Biochemist: The target is RelE, the mRNA-degrading endonuclease of the RelBE toxin-antitoxin system: MSDAFELGTAPPARRAISERLPPDIAAAAVEFITGPLLANPHRVGKALTEELTGVYSARLATNWRILYEIDEINRVVIVLDIRHRSSAYRSR

The starting antibody Fv is: VH: QVQLVQSGAEVKKPGASVKVSCKASGYSSLYAHIHWVRQAPGQGLEWMGYIYLGSGDTKYNEKFKGKATMTSDTSASTAYMELSSLRSDDTAVYYCARQSLYTRAFAYWGQGTTVTVSS VL: DIVMTQSPSTLSASVGDRVTITCKASQSIYNYLAWYQQKPGKAPKLLISDASTLESGVPSRFSGSGSGTEFTLTISSLQPDDFATYFCQQYYTNRRTFGQGTKLEIK

Where do they meet?

Structural biologist: The Fv covers RelE's N-terminal loop and strand, from S2 to T9, along with N74 to V76 and helical residues including R14, V30, T34 and L38. Numbering is sequential along each chain. Every structure here is modeled, and every binding outcome is a prediction drawn from those models rather than a measurement. Each variant is compared with the template, the best design so far.

Biochemist: What does heavy-chain Y52L do in CDR-H2?

Structural biologist: Computed binding goes down sharply. The tyrosine rests against RelE A4 and L38 and hydrogen-bonds to the backbone of T34 and G35. The leucine variant cannot be placed reliably, which suggests that hydrophobicity alone does not replace the ring and hydroxyl.

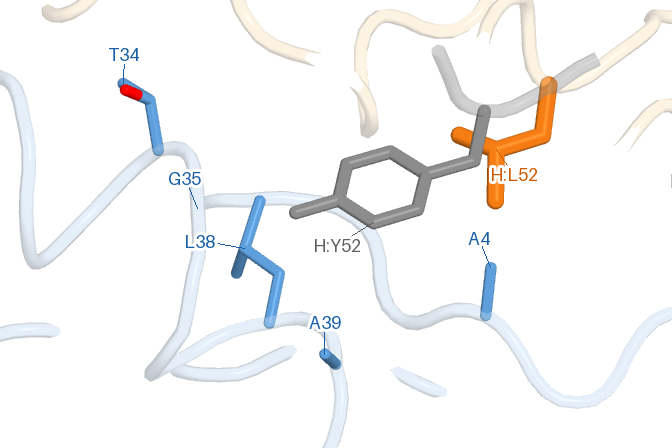
Heavy-chain Y52L is shown with the old side chain gray, the new one orange, and RelE A4, T34, G35 and L38 blue. Throughout, dashed lines are the polar contacts of just the one model drawn; the text follows the consensus of the predictions, so the two can differ.

Biochemist: And heavy-chain H33F, in CDR-H1?

Structural biologist: This also sends computed binding far down. Histidine hydrogen-bonds to the backbone of RelE F5 and lies against E6. Phenylalanine keeps a ring but cannot make that bond, perhaps explaining why no dependable complex emerges.

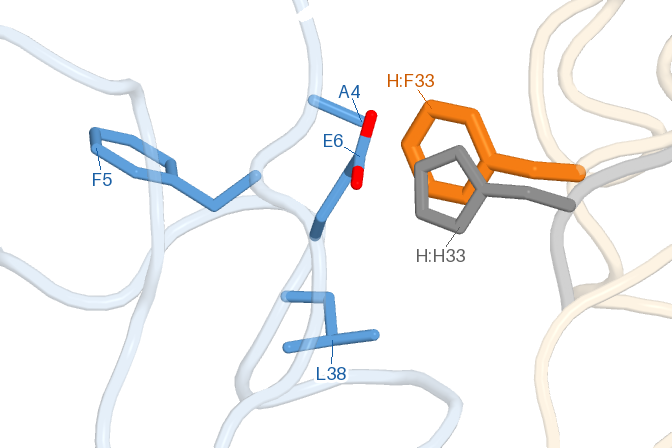
Heavy-chain H33F appears with RelE A4, F5, E6 and L38.

Biochemist: What about light-chain Y92S, in CDR-L3?

Structural biologist: Computed binding holds about level, so the template stays. Either residue only grazes RelE N74, suggesting that the ring adds little. Elsewhere, heavy-chain S28 gains a hydrogen bond to RelE T34, while light-chain N94 loses its bond to RelE E6.

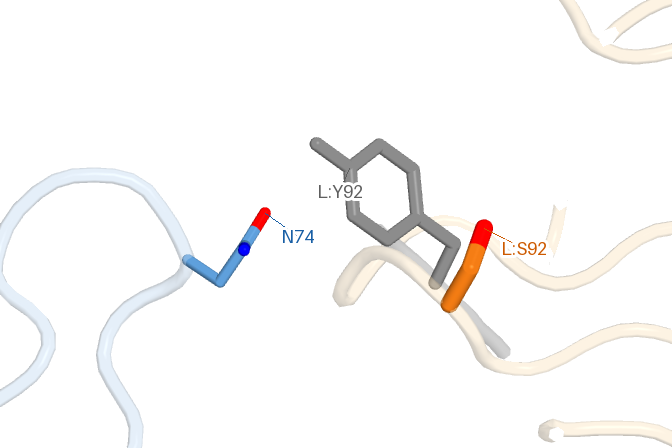
Light-chain Y92S is drawn beside RelE N74.

Biochemist: How does light-chain N94Q fare in the same loop?

Structural biologist: Computed binding goes up, and this becomes the template. Asparagine hydrogen-bonds to RelE E6. Glutamine, a methylene longer, lies against E6 and bonds to the backbone of A4 and R75, so the extra reach probably helps. The bond from heavy-chain S28 to RelE T34 appears too, though it also forms in the previous variant without a net gain.

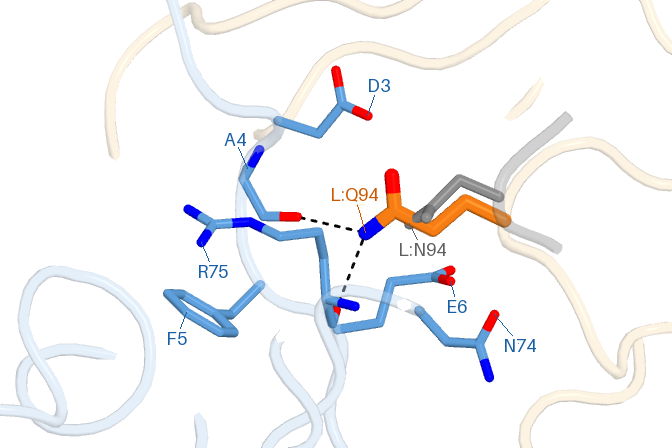
Light-chain N94Q is shown among RelE A4, E6, N74 and R75.

Biochemist: What happens with heavy-chain L101H, in CDR-H3?

Structural biologist: Computed binding goes down steeply. In the template, leucine's backbone hydrogen-bonds to RelE T9 while its side chain meets V30. Histidine leaves the binding arrangement uncertain, plausibly because a polar ring suits that hydrophobic patch poorly.

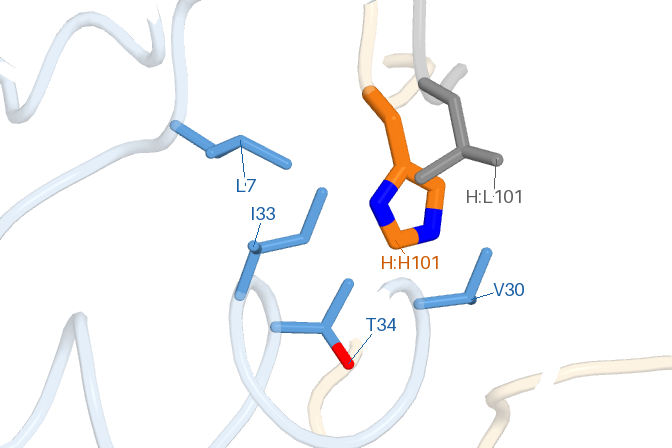
Heavy-chain L101H is laid onto the template's pose, with RelE L7, V30, I33 and T34.

Biochemist: And light-chain R96Y, in CDR-L3?

Structural biologist: Down goes computed binding, by a wide margin. Arginine forms a salt bridge with RelE E6, and the tyrosine variant has no trustworthy placement. Losing the positive charge beside that carboxylate is the likely cause.

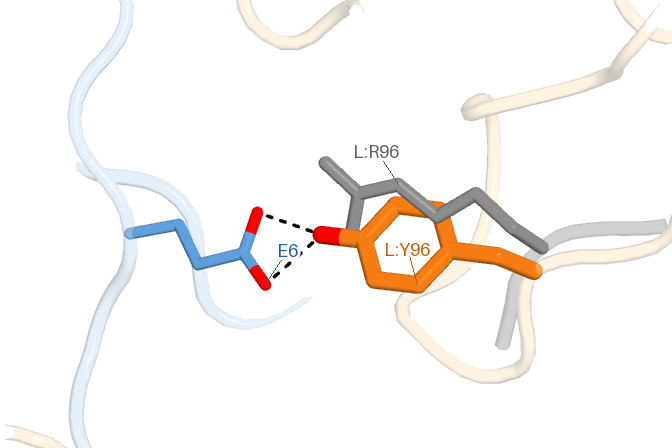
Light-chain R96Y appears with RelE E6.

Biochemist: What comes of heavy-chain S28R, in CDR-H1?

Structural biologist: Computed binding goes down. Serine sits against RelE T34 and hydrogen-bonds to it, whereas arginine gives that up for contact with V30. A short polar side chain seems to fit better beside this helix.

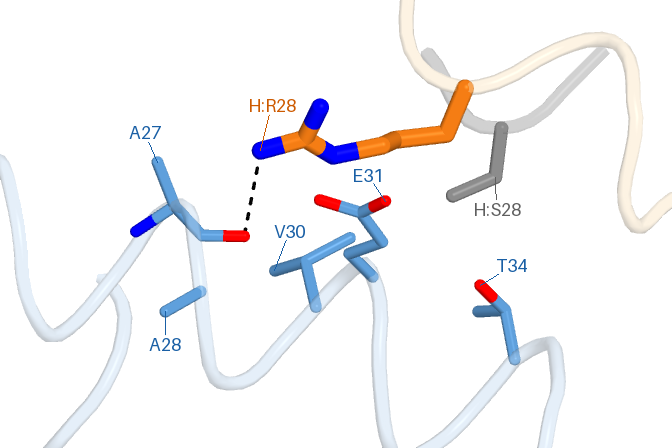
Heavy-chain S28R is drawn with RelE V30, E31 and T34.

Biochemist: How about heavy-chain L30K, in that same loop?

Structural biologist: With this swap computed binding goes up, and it joins light-chain N94Q in the template. Neither leucine nor lysine keeps a lasting contact with RelE, so the contacts do not explain the gain. Lysine might suit a water-facing position better, but that is conjecture.

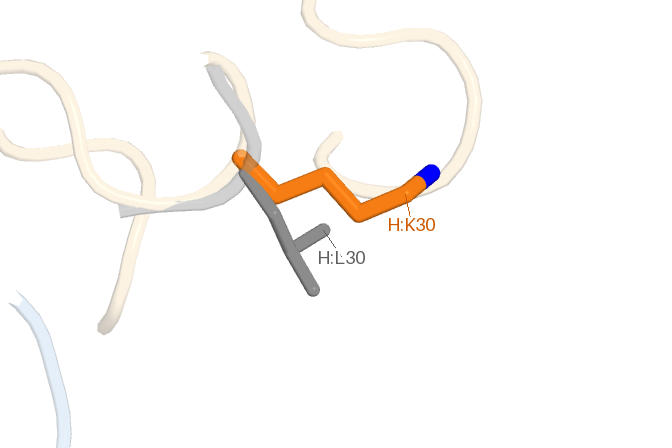
Heavy-chain L30K is shown with no RelE residue near enough to draw.

Biochemist: What does heavy-chain Y102F do in CDR-H3?

Structural biologist: Computed binding is essentially unchanged, and the template keeps tyrosine. Both rings lean on RelE R14, so the hydroxyl looks dispensable. Heavy-chain R104 loses its packing against RelE E6 at no evident cost.

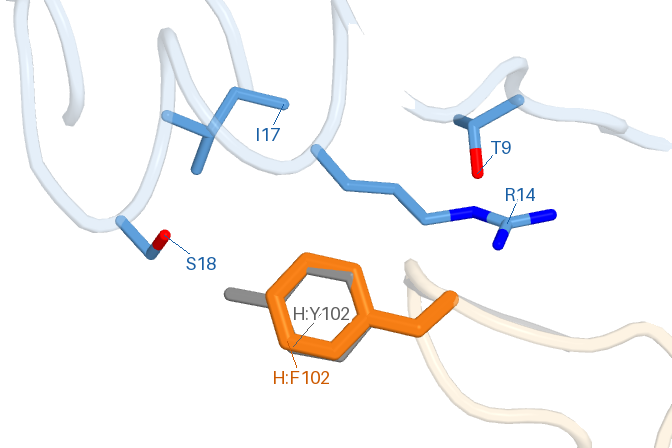
Heavy-chain Y102F appears with RelE T9, R14, I17 and S18.

Biochemist: And heavy-chain H33R, back in CDR-H1?

Structural biologist: Computed binding goes down a long way. Arginine keeps histidine's contacts with RelE F5 and E6 and adds a hydrogen bond to the A4 backbone. However, heavy-chain Y50 loses its own bond to that backbone, and heavy-chain Y52 loses contact with RelE L38. With phenylalanine also faring badly, the position seems to need a side chain that is both compact and polar.

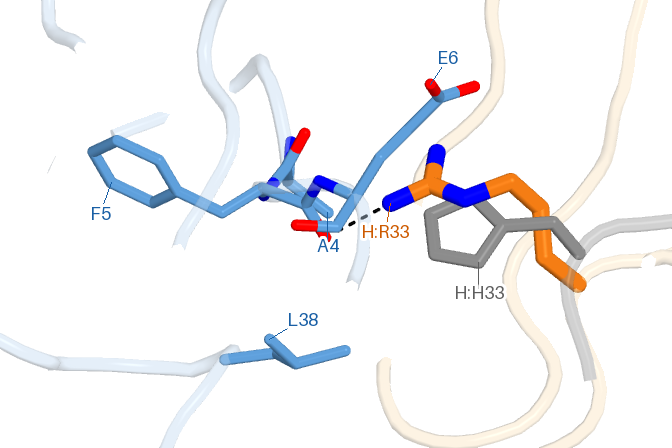
Heavy-chain H33R is shown with RelE A4, F5, E6 and L38.

Biochemist: What follows from heavy-chain Q99P, in CDR-H3?

Structural biologist: Computed binding stays about where it is, and the swap is not kept. Glutamine hydrogen-bonds to the backbone of RelE L7, while proline makes no persistent contact. Light-chain Q94 also loses its contact with RelE E6 and its bond to R75. Why these losses are tolerated is unclear.

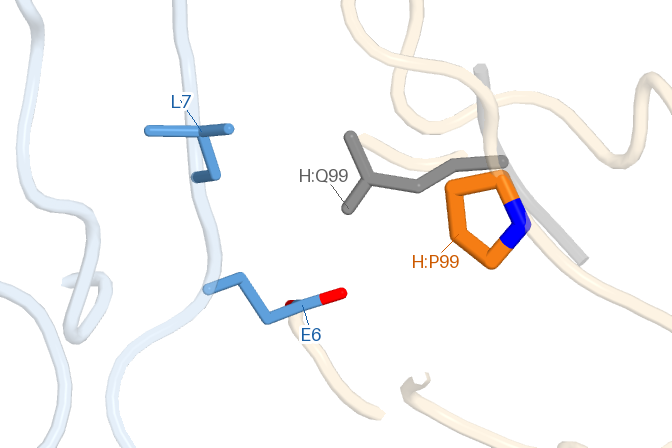
Heavy-chain Q99P is drawn beside RelE E6 and L7.

Biochemist: How does heavy-chain R104Y fare, further along that loop?

Structural biologist: It drives computed binding far down. Arginine lies against RelE E6, L7 and V76 and forms a salt bridge with E6. Tyrosine offers a packing surface but no charge, which may be why the variant finds no convincing fit.

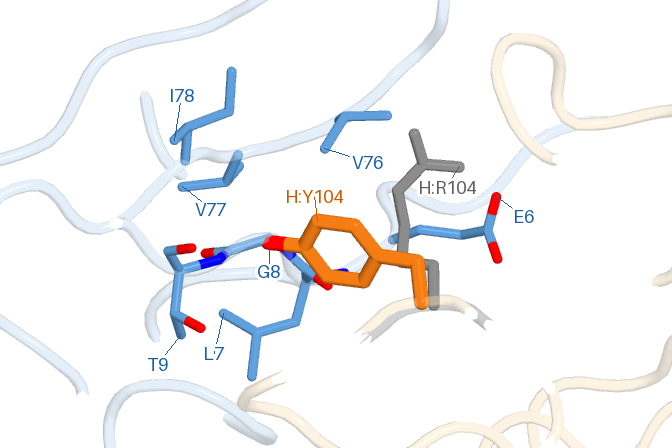
Heavy-chain R104Y is laid onto the template's pose, with RelE E6, L7 and V76.

Biochemist: What about heavy-chain Y31G, in CDR-H1?

Structural biologist: Computed binding hardly moves, so the template stands. Tyrosine covers RelE T34 and G35, whereas glycine only brushes T34, and heavy-chain R104 again loses packing against RelE E6. The ring apparently contributes little overall, despite touching the target.

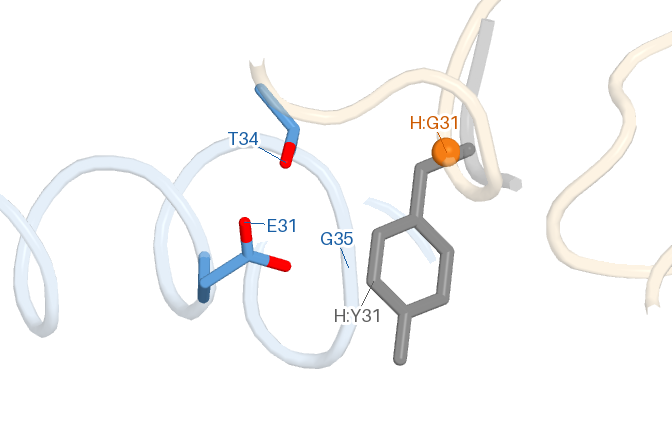
Heavy-chain Y31G appears with RelE E31, T34 and G35.

Biochemist: And heavy-chain R104F, in CDR-H3?

Structural biologist: Computed binding goes down heavily, and the complex cannot be modeled with confidence. Like tyrosine, phenylalanine cannot replace the salt bridge to RelE E6. Together, these variants point to a need for arginine's charge, its flexible shape, or both.

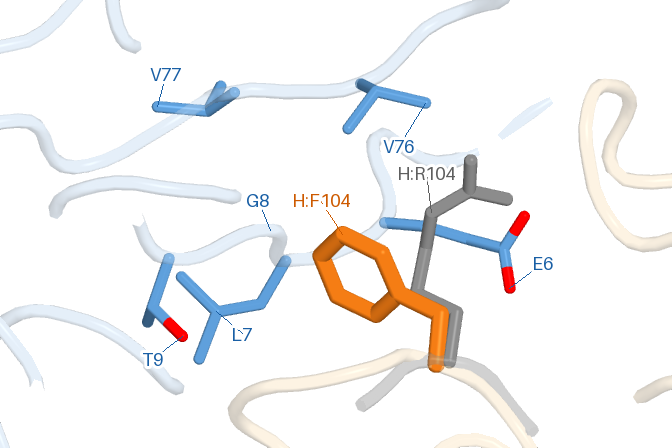
Heavy-chain R104F is overlaid on the template's pose, beside RelE E6, L7 and V76.

Biochemist: What does light-chain D50T do in CDR-L2?

Structural biologist: It leaves computed binding much the same, and aspartate stays. In this template aspartate only skims RelE R14, and threonine has no regular contact, so there seems little to lose.

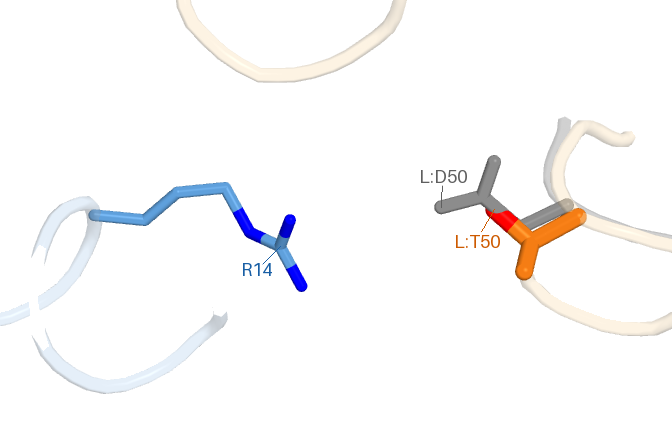
Light-chain D50T is shown with RelE R14.

Biochemist: How about heavy-chain L101Y, in CDR-H3?

Structural biologist: Computed binding goes down. Tyrosine keeps the backbone bond to RelE T9 and the contact with V30, and also reaches I17. Heavy-chain Y27 gains contact with RelE T34, and heavy-chain S28 gains hydrogen bonds to RelE E31. But heavy-chain Y31 comes away from T34, and heavy-chain Y52 loses its hold on RelE L38 and the T34 backbone. The ring may shift the interface at a net cost. Size alone cannot be the issue, since the smaller histidine does worse; an aliphatic side chain seems preferred.

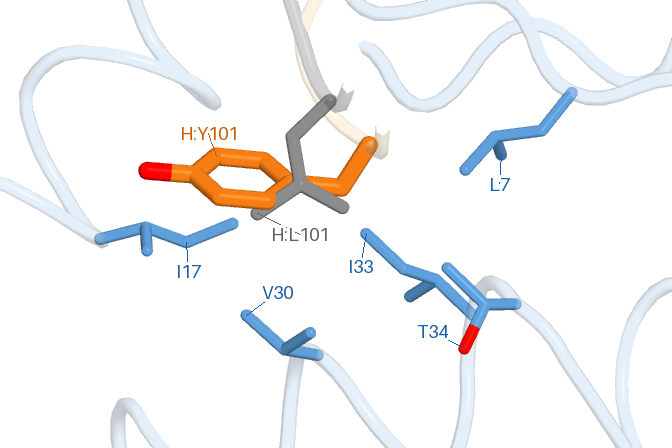
Heavy-chain L101Y is drawn among RelE L7, I17, V30 and T34.

Biochemist: What happens with heavy-chain D57N, in CDR-H2?

Structural biologist: Computed binding goes up, and the swap enters the template. Aspartate makes only glancing contact with RelE M1 and A4, as asparagine does with S2 and A4. Removing a negative charge in the neighborhood of RelE D3 may ease repulsion, though the contacts do not establish that.

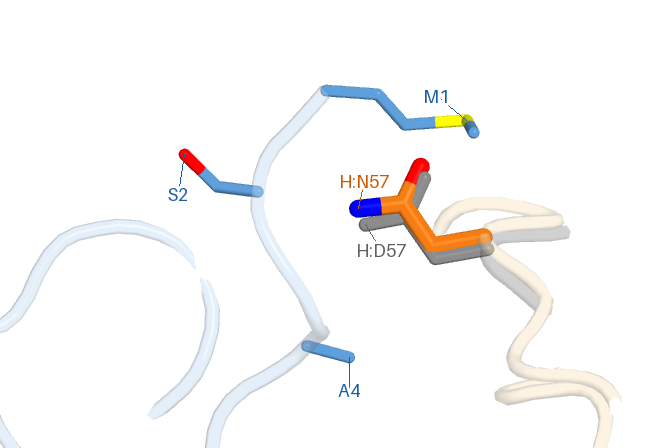
Heavy-chain D57N appears with RelE M1, S2 and A4.

Biochemist: Which design ranks best overall?

Structural biologist: The one carrying light-chain N94Q + heavy-chain L30K + heavy-chain D57N. Relative to the start, computed binding goes up greatly, and the interface is modeled with confidence. That model also shows a salt bridge from light-chain D50 to RelE R14.

Its sequence is: VH: QVQLVQSGAEVKKPGASVKVSCKASGYSSKYAHIHWVRQAPGQGLEWMGYIYLGSGNTKYNEKFKGKATMTSDTSASTAYMELSSLRSDDTAVYYCARQSLYTRAFAYWGQGTTVTVSS VL: DIVMTQSPSTLSASVGDRVTITCKASQSIYNYLAWYQQKPGKAPKLLISDASTLESGVPSRFSGSGSGTEFTLTISSLQPDDFATYFCQQYYTQRRTFGQGTKLEIK

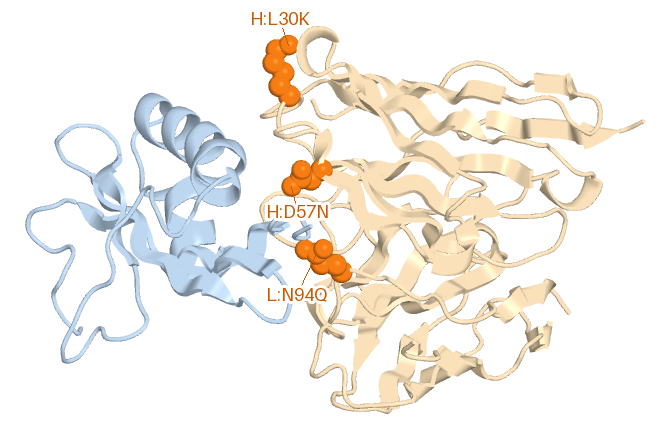
The whole final complex shows RelE in pale blue, the Fv in pale orange, and the side chains that differ from the start as orange spheres.

Biochemist: So what does RelE want from a binder?

Structural biologist: The predictions favor positive charge around RelE E6, supplied by heavy-chain R104 and light-chain R96. They favor side chains that hydrogen-bond to the target's backbone: compact histidine at heavy-chain 33, tyrosine at heavy-chain 52 and glutamine at light-chain 94. Along the helix, they prefer aliphatic heavy-chain L101 against RelE V30 and small, polar heavy-chain S28 beside RelE T34. At the margins, heavy-chain K30 and N57 are favored for less certain reasons.

Heavy-chain 31, 99 and 102 and light-chain 50 and 92 each tolerate the swap examined. Heavy-chain Y27, Y50 and K59 contact RelE, but no variant tests them. The predictions argue against trading the arginines at RelE E6 for aromatics, stripping the hydrogen-bonding groups from heavy-chain 33 or 52, and adding bulk that gains new contacts at the expense of established ones.